# Side-chain swaps in a minibinder for an Aquimarina outer membrane protein

The target is an outer membrane protein beta-barrel domain-containing protein from Aquimarina.

Target sequence: MKKLFFVLSIIISVSQLQAQDIPENAIGIRLSEGVIGDEGFGPEITYQRQIISEHNRIDANLGFKTNSFISTYRGGVFFHWTYNIWDKLNWFAGPGLGAGYIDFKTRYLGFNVVSVDRDSEFFPYIGADFGVDYRFDFPLQVAFSIRPTFDIHDIDRPNGFRDVDNTGVNVGISARYTF

Starting binder sequence: GIKEVAKEFLRTFPEFVEVMLKYAAAKDNGDPEDEIERLAREFYRLKRQGTMLMFELMYLSIIRQMQ

Co-folded model of the target and the binder:
Amino acid sequence: MKKLFFVLSIIISVSQLQAQDIPENAIGIRLSEGVIGDEGFGPEITYQRQIISEHNRIDANLGFKTNSFISTYRGGVFFHWTYNIWDKLNWFAGPGLGAGYIDFKTRYLGFNVVSVDRDSEFFPYIGADFGVDYRFDFPLQVAFSIRPTFDIHDIDRPNGFRDVDNTGVNVGISARYTF
Amino acid sequence: GIKEVAKEFLRTFPEFVEVMLKYAAAKDNGDPEDEIERLAREFYRLKRQGTMLMFELMYLSIIRQMQ
């Protein structure tokens, strides 16, 4: 714990010394698939806005993912500190929070229910967003990002479906129009 | 150096998008299982490659800032 706090403090301190040229606004799409706690493949609409300074932004997003057992809708807001790597290439990191809705799929084998019926559930989540983005000379931004999340719900799954966990990590790529 | 890693990272973007969209389309169209598996292997390779390059860029950027 102390080592992680110390490292984060150093990163935050260093970031105060680096200005960069991020877009005031950017809107687009992120496509992603999970690495851990996979909810499946899905798109998300994403909007970024520079807020406090030229190196800070928010990323508001709304998305849908599905696999064989569940469909998940998520909305979230992440805060980014951004740092210049080289030229128009930046990296970013930051915390976020949001809410999700899990819809469980019912499966049948003949007249018998094979899967457990579960009520759909709303849940808040917290997370982080890490990535690298590139701003072109024309109004396009692309990004690669990893988004770990922790879903806050009391779904009891004793040896149940592995695809419905409290934690997840997904990897995605984004393209946004900048203005 | 950082420039070479950055160029390699940027080169993955068109391929990543192409493979992701082909993989999604192949699953939706019910293409042969061996084609879906081939695309999945390419997609996982690109995810791993992109992730490693991302962390390398972050590391090199931090070191450059701390000099």

Every structure and effect described here comes from a computer prediction, not a measurement.

## Met58Leu

Q: Met58, in the binder's second helix, rests on target Trp91 and Phe130. What happens to predicted binding with leucine there?

A: Predicted binding decreases, so the starting design remains the parent sequence. Leucine keeps Trp91 but loses Phe130, and binder Ser61 and Ile62 also let go of Trp91. Methionine's longer, flexible chain probably spans the two rings better.

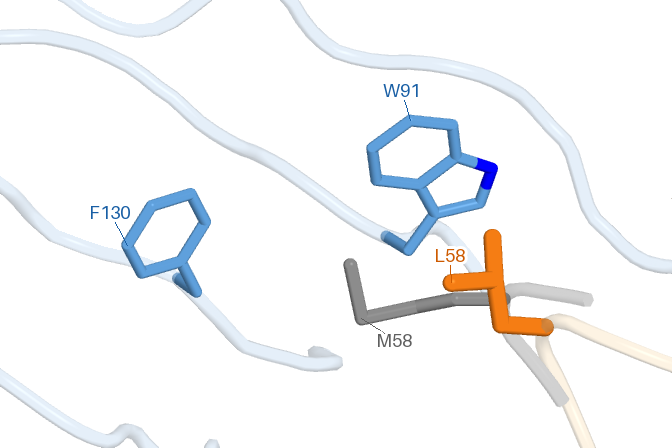
Met58Leu beside Trp91 and Phe130, with the old side chain gray, the new one orange and target residues blue. The close-ups each come from a single predicted structure, whose polar contacts are dashed; the text counts only contacts that most of the models share.

## Leu57Gln

Q: Binder Leu57, in the second helix, lies against target Ile85 and Leu89. Is any binding benefit predicted from glutamine?

A: None. It is a predicted liability. The candidate has no reliable placement on the target, so its contacts cannot be read. A polar amide plausibly suits these greasy neighbours poorly.

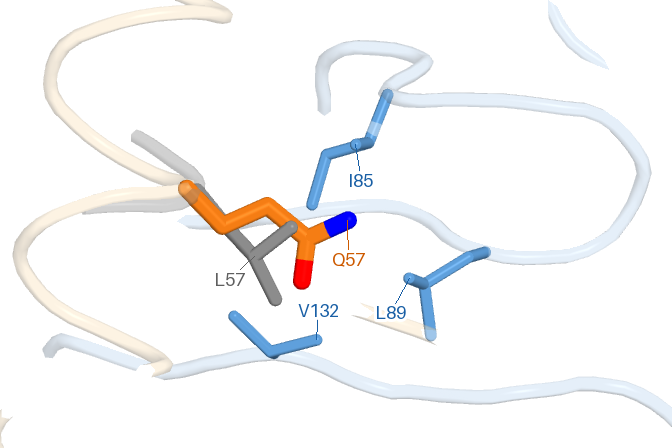
Leu57Gln laid onto the parent's pose, near target Ile85, Leu89 and Val132.

## Leu57Phe

Q: Would phenylalanine be preferred over that same leucine, which meets target Ile85 and Leu89?

A: No, the parent sequence is predicted to bind far better. Again the pose is uncertain. Both an amide and a bulky ring fare worse, which suggests that this site needs leucine's shape as well as its hydrophobicity.

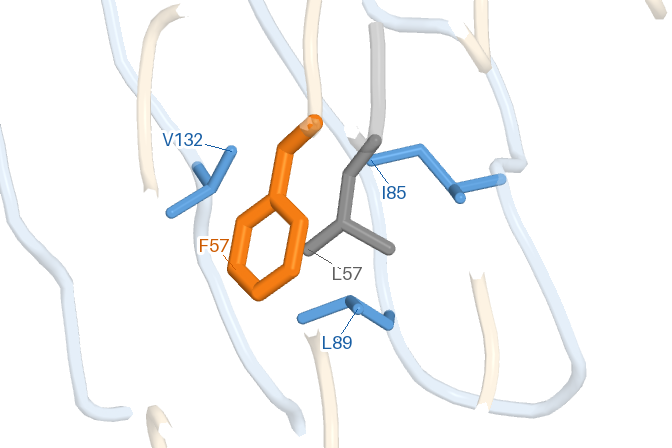
Leu57Phe with target Ile85, Leu89 and Val132.

## Lys3Val and Met54Leu

Q: Binder Lys3, in the first helix, touches target Trp86. Met54, in the second, covers target Gly131, Val132, Phe144 and Ile146. Do valine and leucine, respectively, favour predicted binding or disfavour it?

A: They disfavour it, and the model cannot place the candidate confidently. Branched leucine may fit methionine's broad niche poorly, but the two swaps cannot be judged separately.

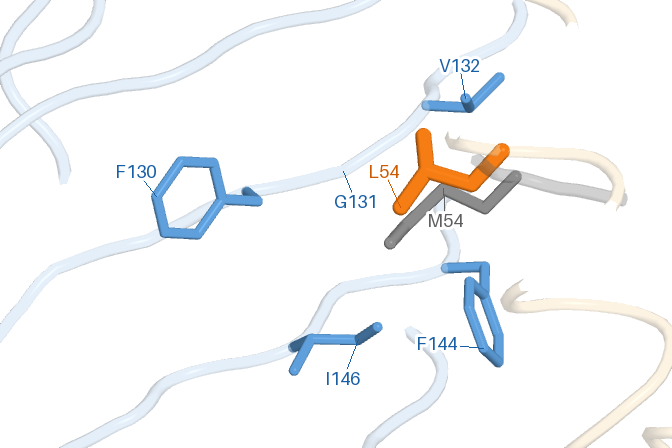
Met54Leu among target Phe130, Gly131, Val132, Phe144 and Ile146.

## Phe43Arg and Gln65Asn

Q: In the binder's second helix, Phe43 grazes target Glu33 and Gln65 grazes target Asn84. Are Phe43Arg and Gln65Asn likely to make the binder stickier?

A: No, predicted binding is about unchanged, and the parent sequence stays. Arg43 forms a salt bridge with Glu33, while Asn65 has no lasting contact. An exposed ion pair may earn little because it competes with water.

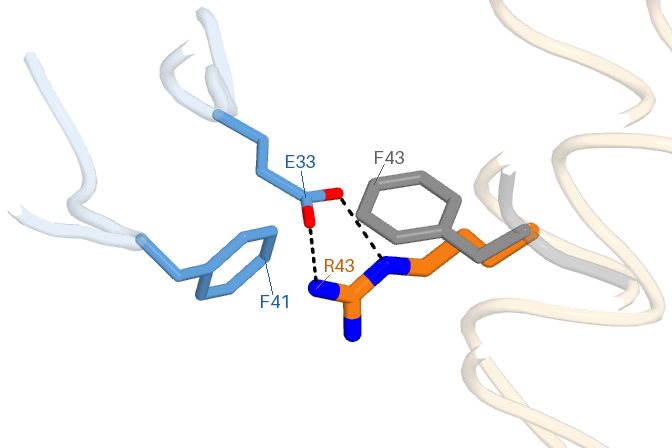
Phe43Arg near target Glu33 and Phe41.

## Leu21Ala and Thr51Leu

Q: Binder Leu21, in the first helix, only brushes target Leu31, while Thr51, in the second, meets target Ile146. What happens to predicted binding with Leu21Ala and Thr51Leu?

A: It stays put, and neither swap is kept. Ala21 has no stable contact, whereas Leu51 reaches target Phe144, Ile146 and Val171. A gain and a loss may cancel, or both may matter little.

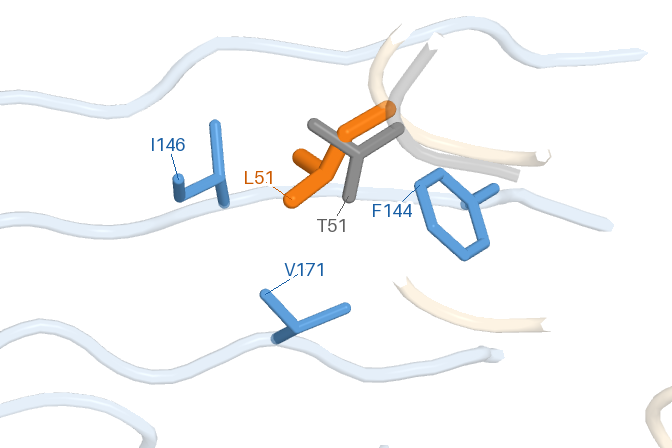
Thr51Leu with target Phe144, Ile146 and Val171.

## Lys3Glu

Q: Binder Lys3 leans on target Trp86. Is any binding benefit predicted from reversing its charge with glutamate?

A: Yes, a large predicted benefit, and this candidate becomes the parent sequence. Glu3 still touches Trp86, and binder Met54 adds target Phe130. That small difference hardly explains the gain. One possibility is that a negative charge near the helix's N-terminus steadies it by complementing the helix dipole.

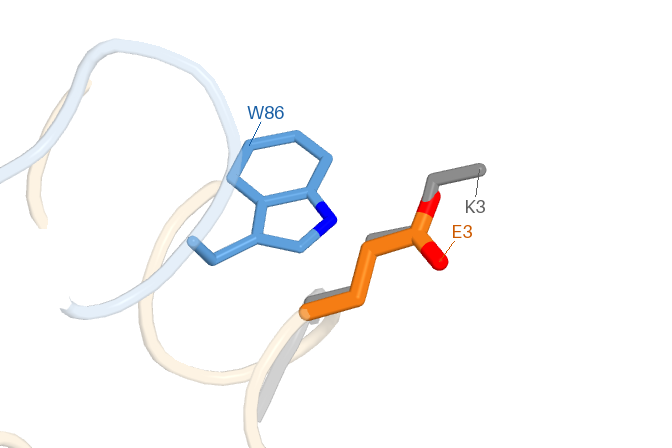
Lys3Glu beside target Trp86.

## Ala24Lys and Lys47Ala

Q: Binder Ala24, in the first helix, touches target Phe41. Lys47, in the second, forms a salt bridge with target Glu33 and touches Val171. Would Ala24Lys with Lys47Ala be preferred over the parent sequence?

A: Yes, the candidate is predicted to bind better, and both swaps carry forward. Lys24 keeps Phe41, and Ala47 keeps Val171 without the salt bridge. Binder Phe16, Tyr23 and Tyr44 gain target Val171, Glu33 and Val35, respectively, though Thr51 loses target Ile146. A small residue at 47 may let these rings settle closer, but neither swap is tested alone.

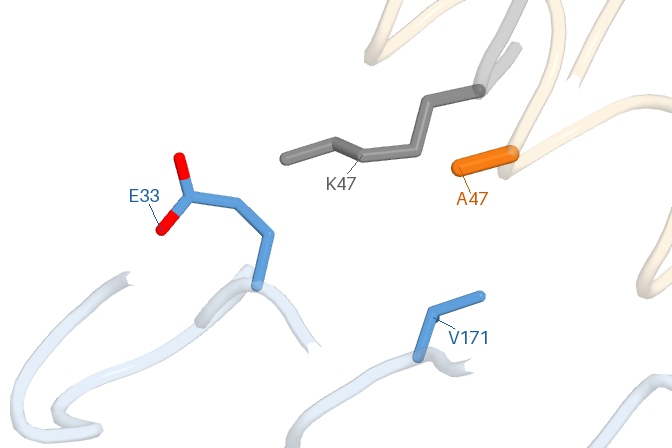
Lys47Ala near target Glu33 and Val171.

## Phe43Leu

Q: Binder Phe43 now rests against target Glu33. Does leucine there favour predicted binding or disfavour it?

A: It strongly disfavours it. Leu43 makes no persistent contact, and binder Val17, Met20 and Tyr23 lose target Ile173, Ser32 and Glu33, respectively. Reach may be what matters, since long arginine also met Glu33 and was tolerated, albeit in an earlier parent and alongside another swap.

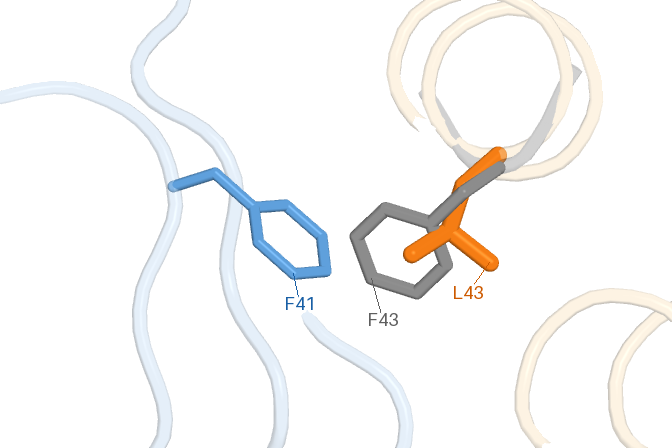
Phe43Leu near target Phe41, with the old binder laid onto the new pose.

## Leu21Phe and Ala47Lys

Q: Binder Leu21 skims target Leu31, and Ala47 touches target Val171. Are Leu21Phe and Ala47Lys likely to make the binder stickier?

A: No, it is predicted to be far less sticky. Phe21 settles on Leu31, and Lys47 touches Val171 without restoring the salt bridge. Binder Phe16 loses Val171, and Tyr23 loses target Glu33, undoing contacts that arrived with Ala47. This fits crowding at 47, although Phe21 could also be responsible.

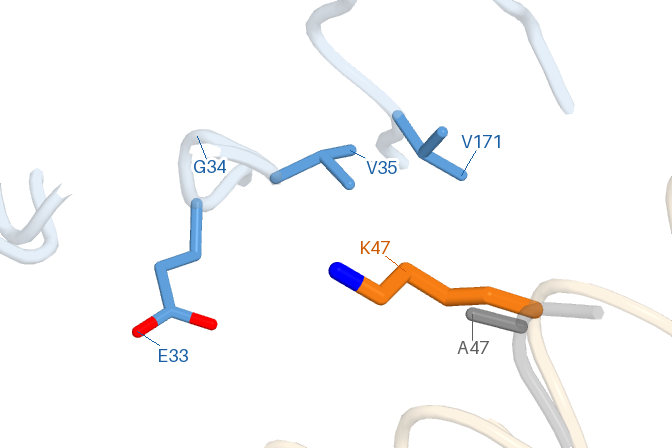
Ala47Lys among target Glu33, Gly34, Val35 and Val171.

## Met20Phe and Tyr23Gln

Q: In the binder's first helix, Met20 spans target Leu31, Ser32, Glu33, Phe41 and Ile173, while Tyr23 lies on Glu33. What happens to predicted binding with Met20Phe and Tyr23Gln?

A: Predicted binding drops sharply. Phe20 keeps all those partners except Glu33, to which Gln23 makes a hydrogen bond. Binder Phe16 loses target Val171, and Lys24 loses Phe41. The hydrogen bond may be a poor substitute for tyrosine's broad ring, though the effects are entangled.

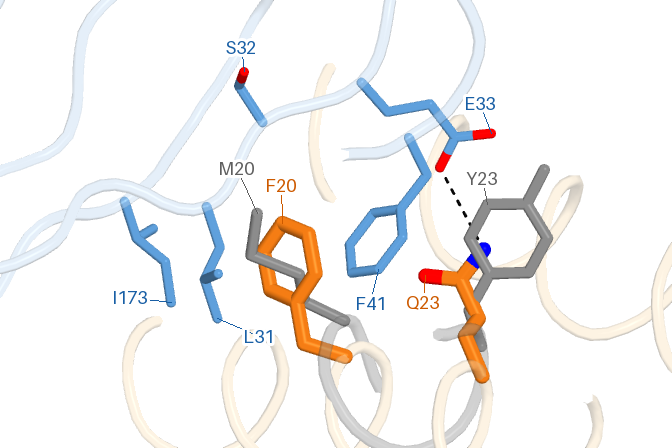
Met20Phe and Tyr23Gln near target Leu31, Ser32, Glu33, Phe41 and Ile173, with the old binder laid onto the new pose.

## Ala25Lys

Q: Binder Ala25, in the first helix, has no regular contact with the target. Is any binding benefit predicted from lysine?

A: None. It is a large predicted liability. Lys25 also stays clear of the target, yet distant binder Arg64 loses its hydrogen bonds to the backbone of target Asn84 and Ile85. The local contacts offer no explanation.

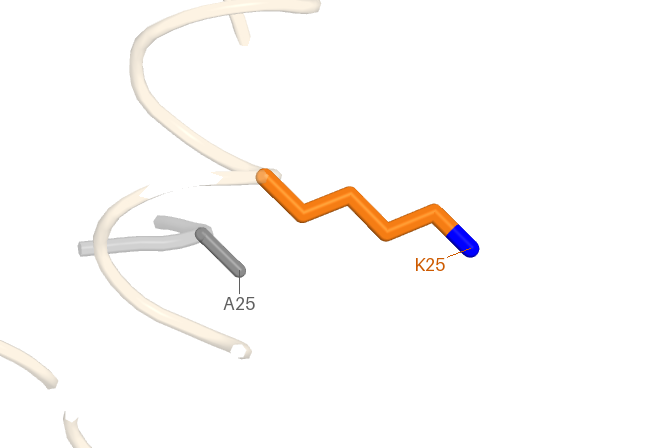
Ala25Lys, with no target residue close enough to be drawn.

## Met20Phe and Lys24Ala

Q: Binder Met20 covers target Leu31, Ser32, Glu33, Phe41 and Ile173, and Lys24 touches Phe41. Would Met20Phe with Lys24Ala be preferred over the parent sequence?

A: Yes, the candidate is predicted to bind better and becomes the parent sequence. Phe20 retains all of methionine's partners, Ala24 keeps Phe41, and binder Phe55 gains target Phe130. The ring may fill this largely hydrophobic patch well when Tyr23 remains and position 24, a helical turn away, is small. Its opposite outcome alongside Tyr23Gln suggests that its neighbours matter.

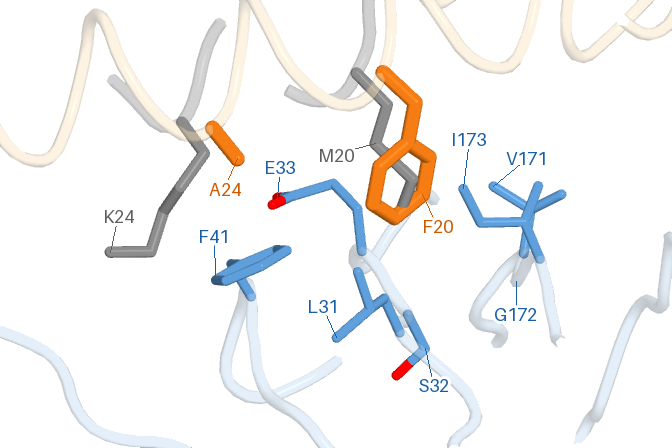
Met20Phe and Lys24Ala near target Leu31, Ser32, Glu33, Phe41 and Ile173.

## Phe9Leu and Val17Ile

Q: In the binder's first helix, Phe9 sits on target Val132 and Phe144, and Val17 on target Ile173. Do Phe9Leu and Val17Ile favour predicted binding or disfavour it?

A: They strongly disfavour it. Leu9 keeps Val132 but loses Phe144, while Ile17 still meets Ile173. Losing the contact between aromatic rings could be costly, as could the extra bulk at 17.

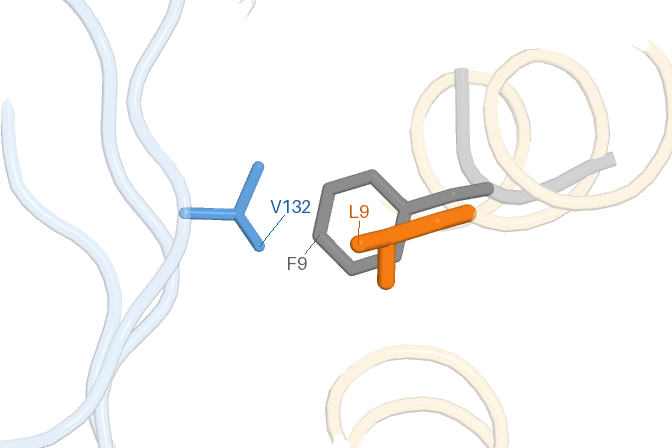
Phe9Leu beside target Val132, with the old binder laid onto the new pose.

## Val17Ile and Lys27Asn

Q: Binder Val17 touches target Ile173, and Lys27, further along the same helix, forms a salt bridge with target Glu33. Are Val17Ile and Lys27Asn likely to make the binder stickier?

A: No, it is predicted to be much less sticky. Ile17 keeps Ile173, but short, neutral Asn27 loses hold of Glu33. The missing salt bridge is a plausible cause. However, both candidates carrying Ile17 fare poorly, so it remains suspect too.

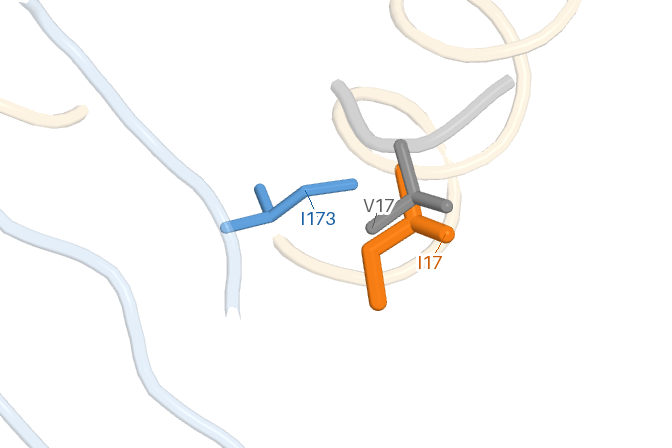
Val17Ile beside target Ile173.

## Leu10Met and Ala47Met

Q: Binder Leu10, in the first helix, lies on target Tyr134, while Ala47 lightly touches target Phe144 and Val171. What happens to predicted binding with methionine at both positions?

A: Predicted binding falls steeply. Met10 keeps Tyr134, and Met47 reaches target Val35 and Val171. However, binder Phe16 and Phe43 lose Val171, and Phe20 loses target Glu33. As with lysine, a long chain at 47 may displace nearby rings, though Met10 could contribute.

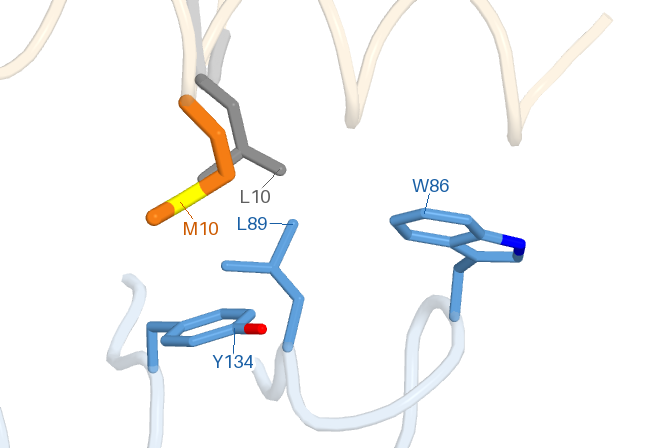
Leu10Met with target Trp86, Leu89 and Tyr134.

## The resulting design

The best design is the candidate made by Met20Phe and Lys24Ala. It differs from the start by Lys3Glu, Met20Phe and Lys47Ala, with position 24 back at alanine. It is predicted to bind far better than the start, through a confidently modelled interface.

Final binder sequence: GIEEVAKEFLRTFPEFVEVFLKYAAAKDNGDPEDEIERLAREFYRLARQGTMLMFELMYLSIIRQMQ

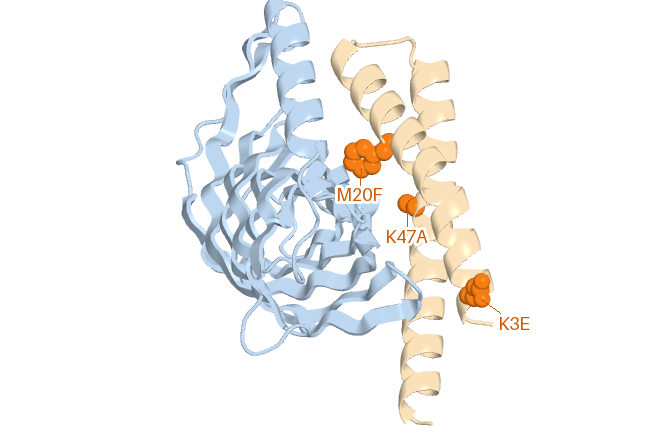
The whole final complex, with the target pale blue, the binder pale orange and side chains that differ from the start as orange spheres.

## What this target wants from a binder

The predictions favour two helices laying hydrophobic side chains across the target's strands. In the first, binder Phe9, Phe13, Phe16 and Val17 cover target Val132, Val142, Phe144, Val171 and Ile173, and Phe20 extends to Leu31 and Phe41. In the second, flexible Met54 and Met58 meet the region around target Phe130, while Leu57 fits against Ile85. Binder Ser61 and Arg64 add hydrogen bonds to target Trp91 and the Asn84–Ile85 backbone, respectively.

Glutamate at binder position 3 is the clearest single predicted gain. Around target Glu33, the favoured arrangement has rings at binder positions 20, 23 and 43, lysine at 27, and alanine at 24 and 47, although much of this evidence comes from paired swaps.

The predictions argue against glutamine or phenylalanine at binder position 57, leucine at 43 or 58, and lysine at 25. Less certainly, they discourage leucine at 9 or 54, isoleucine at 17, and long side chains at 47. A new contact at the swapped position is not enough, because the modelled fit of its neighbours has to survive too.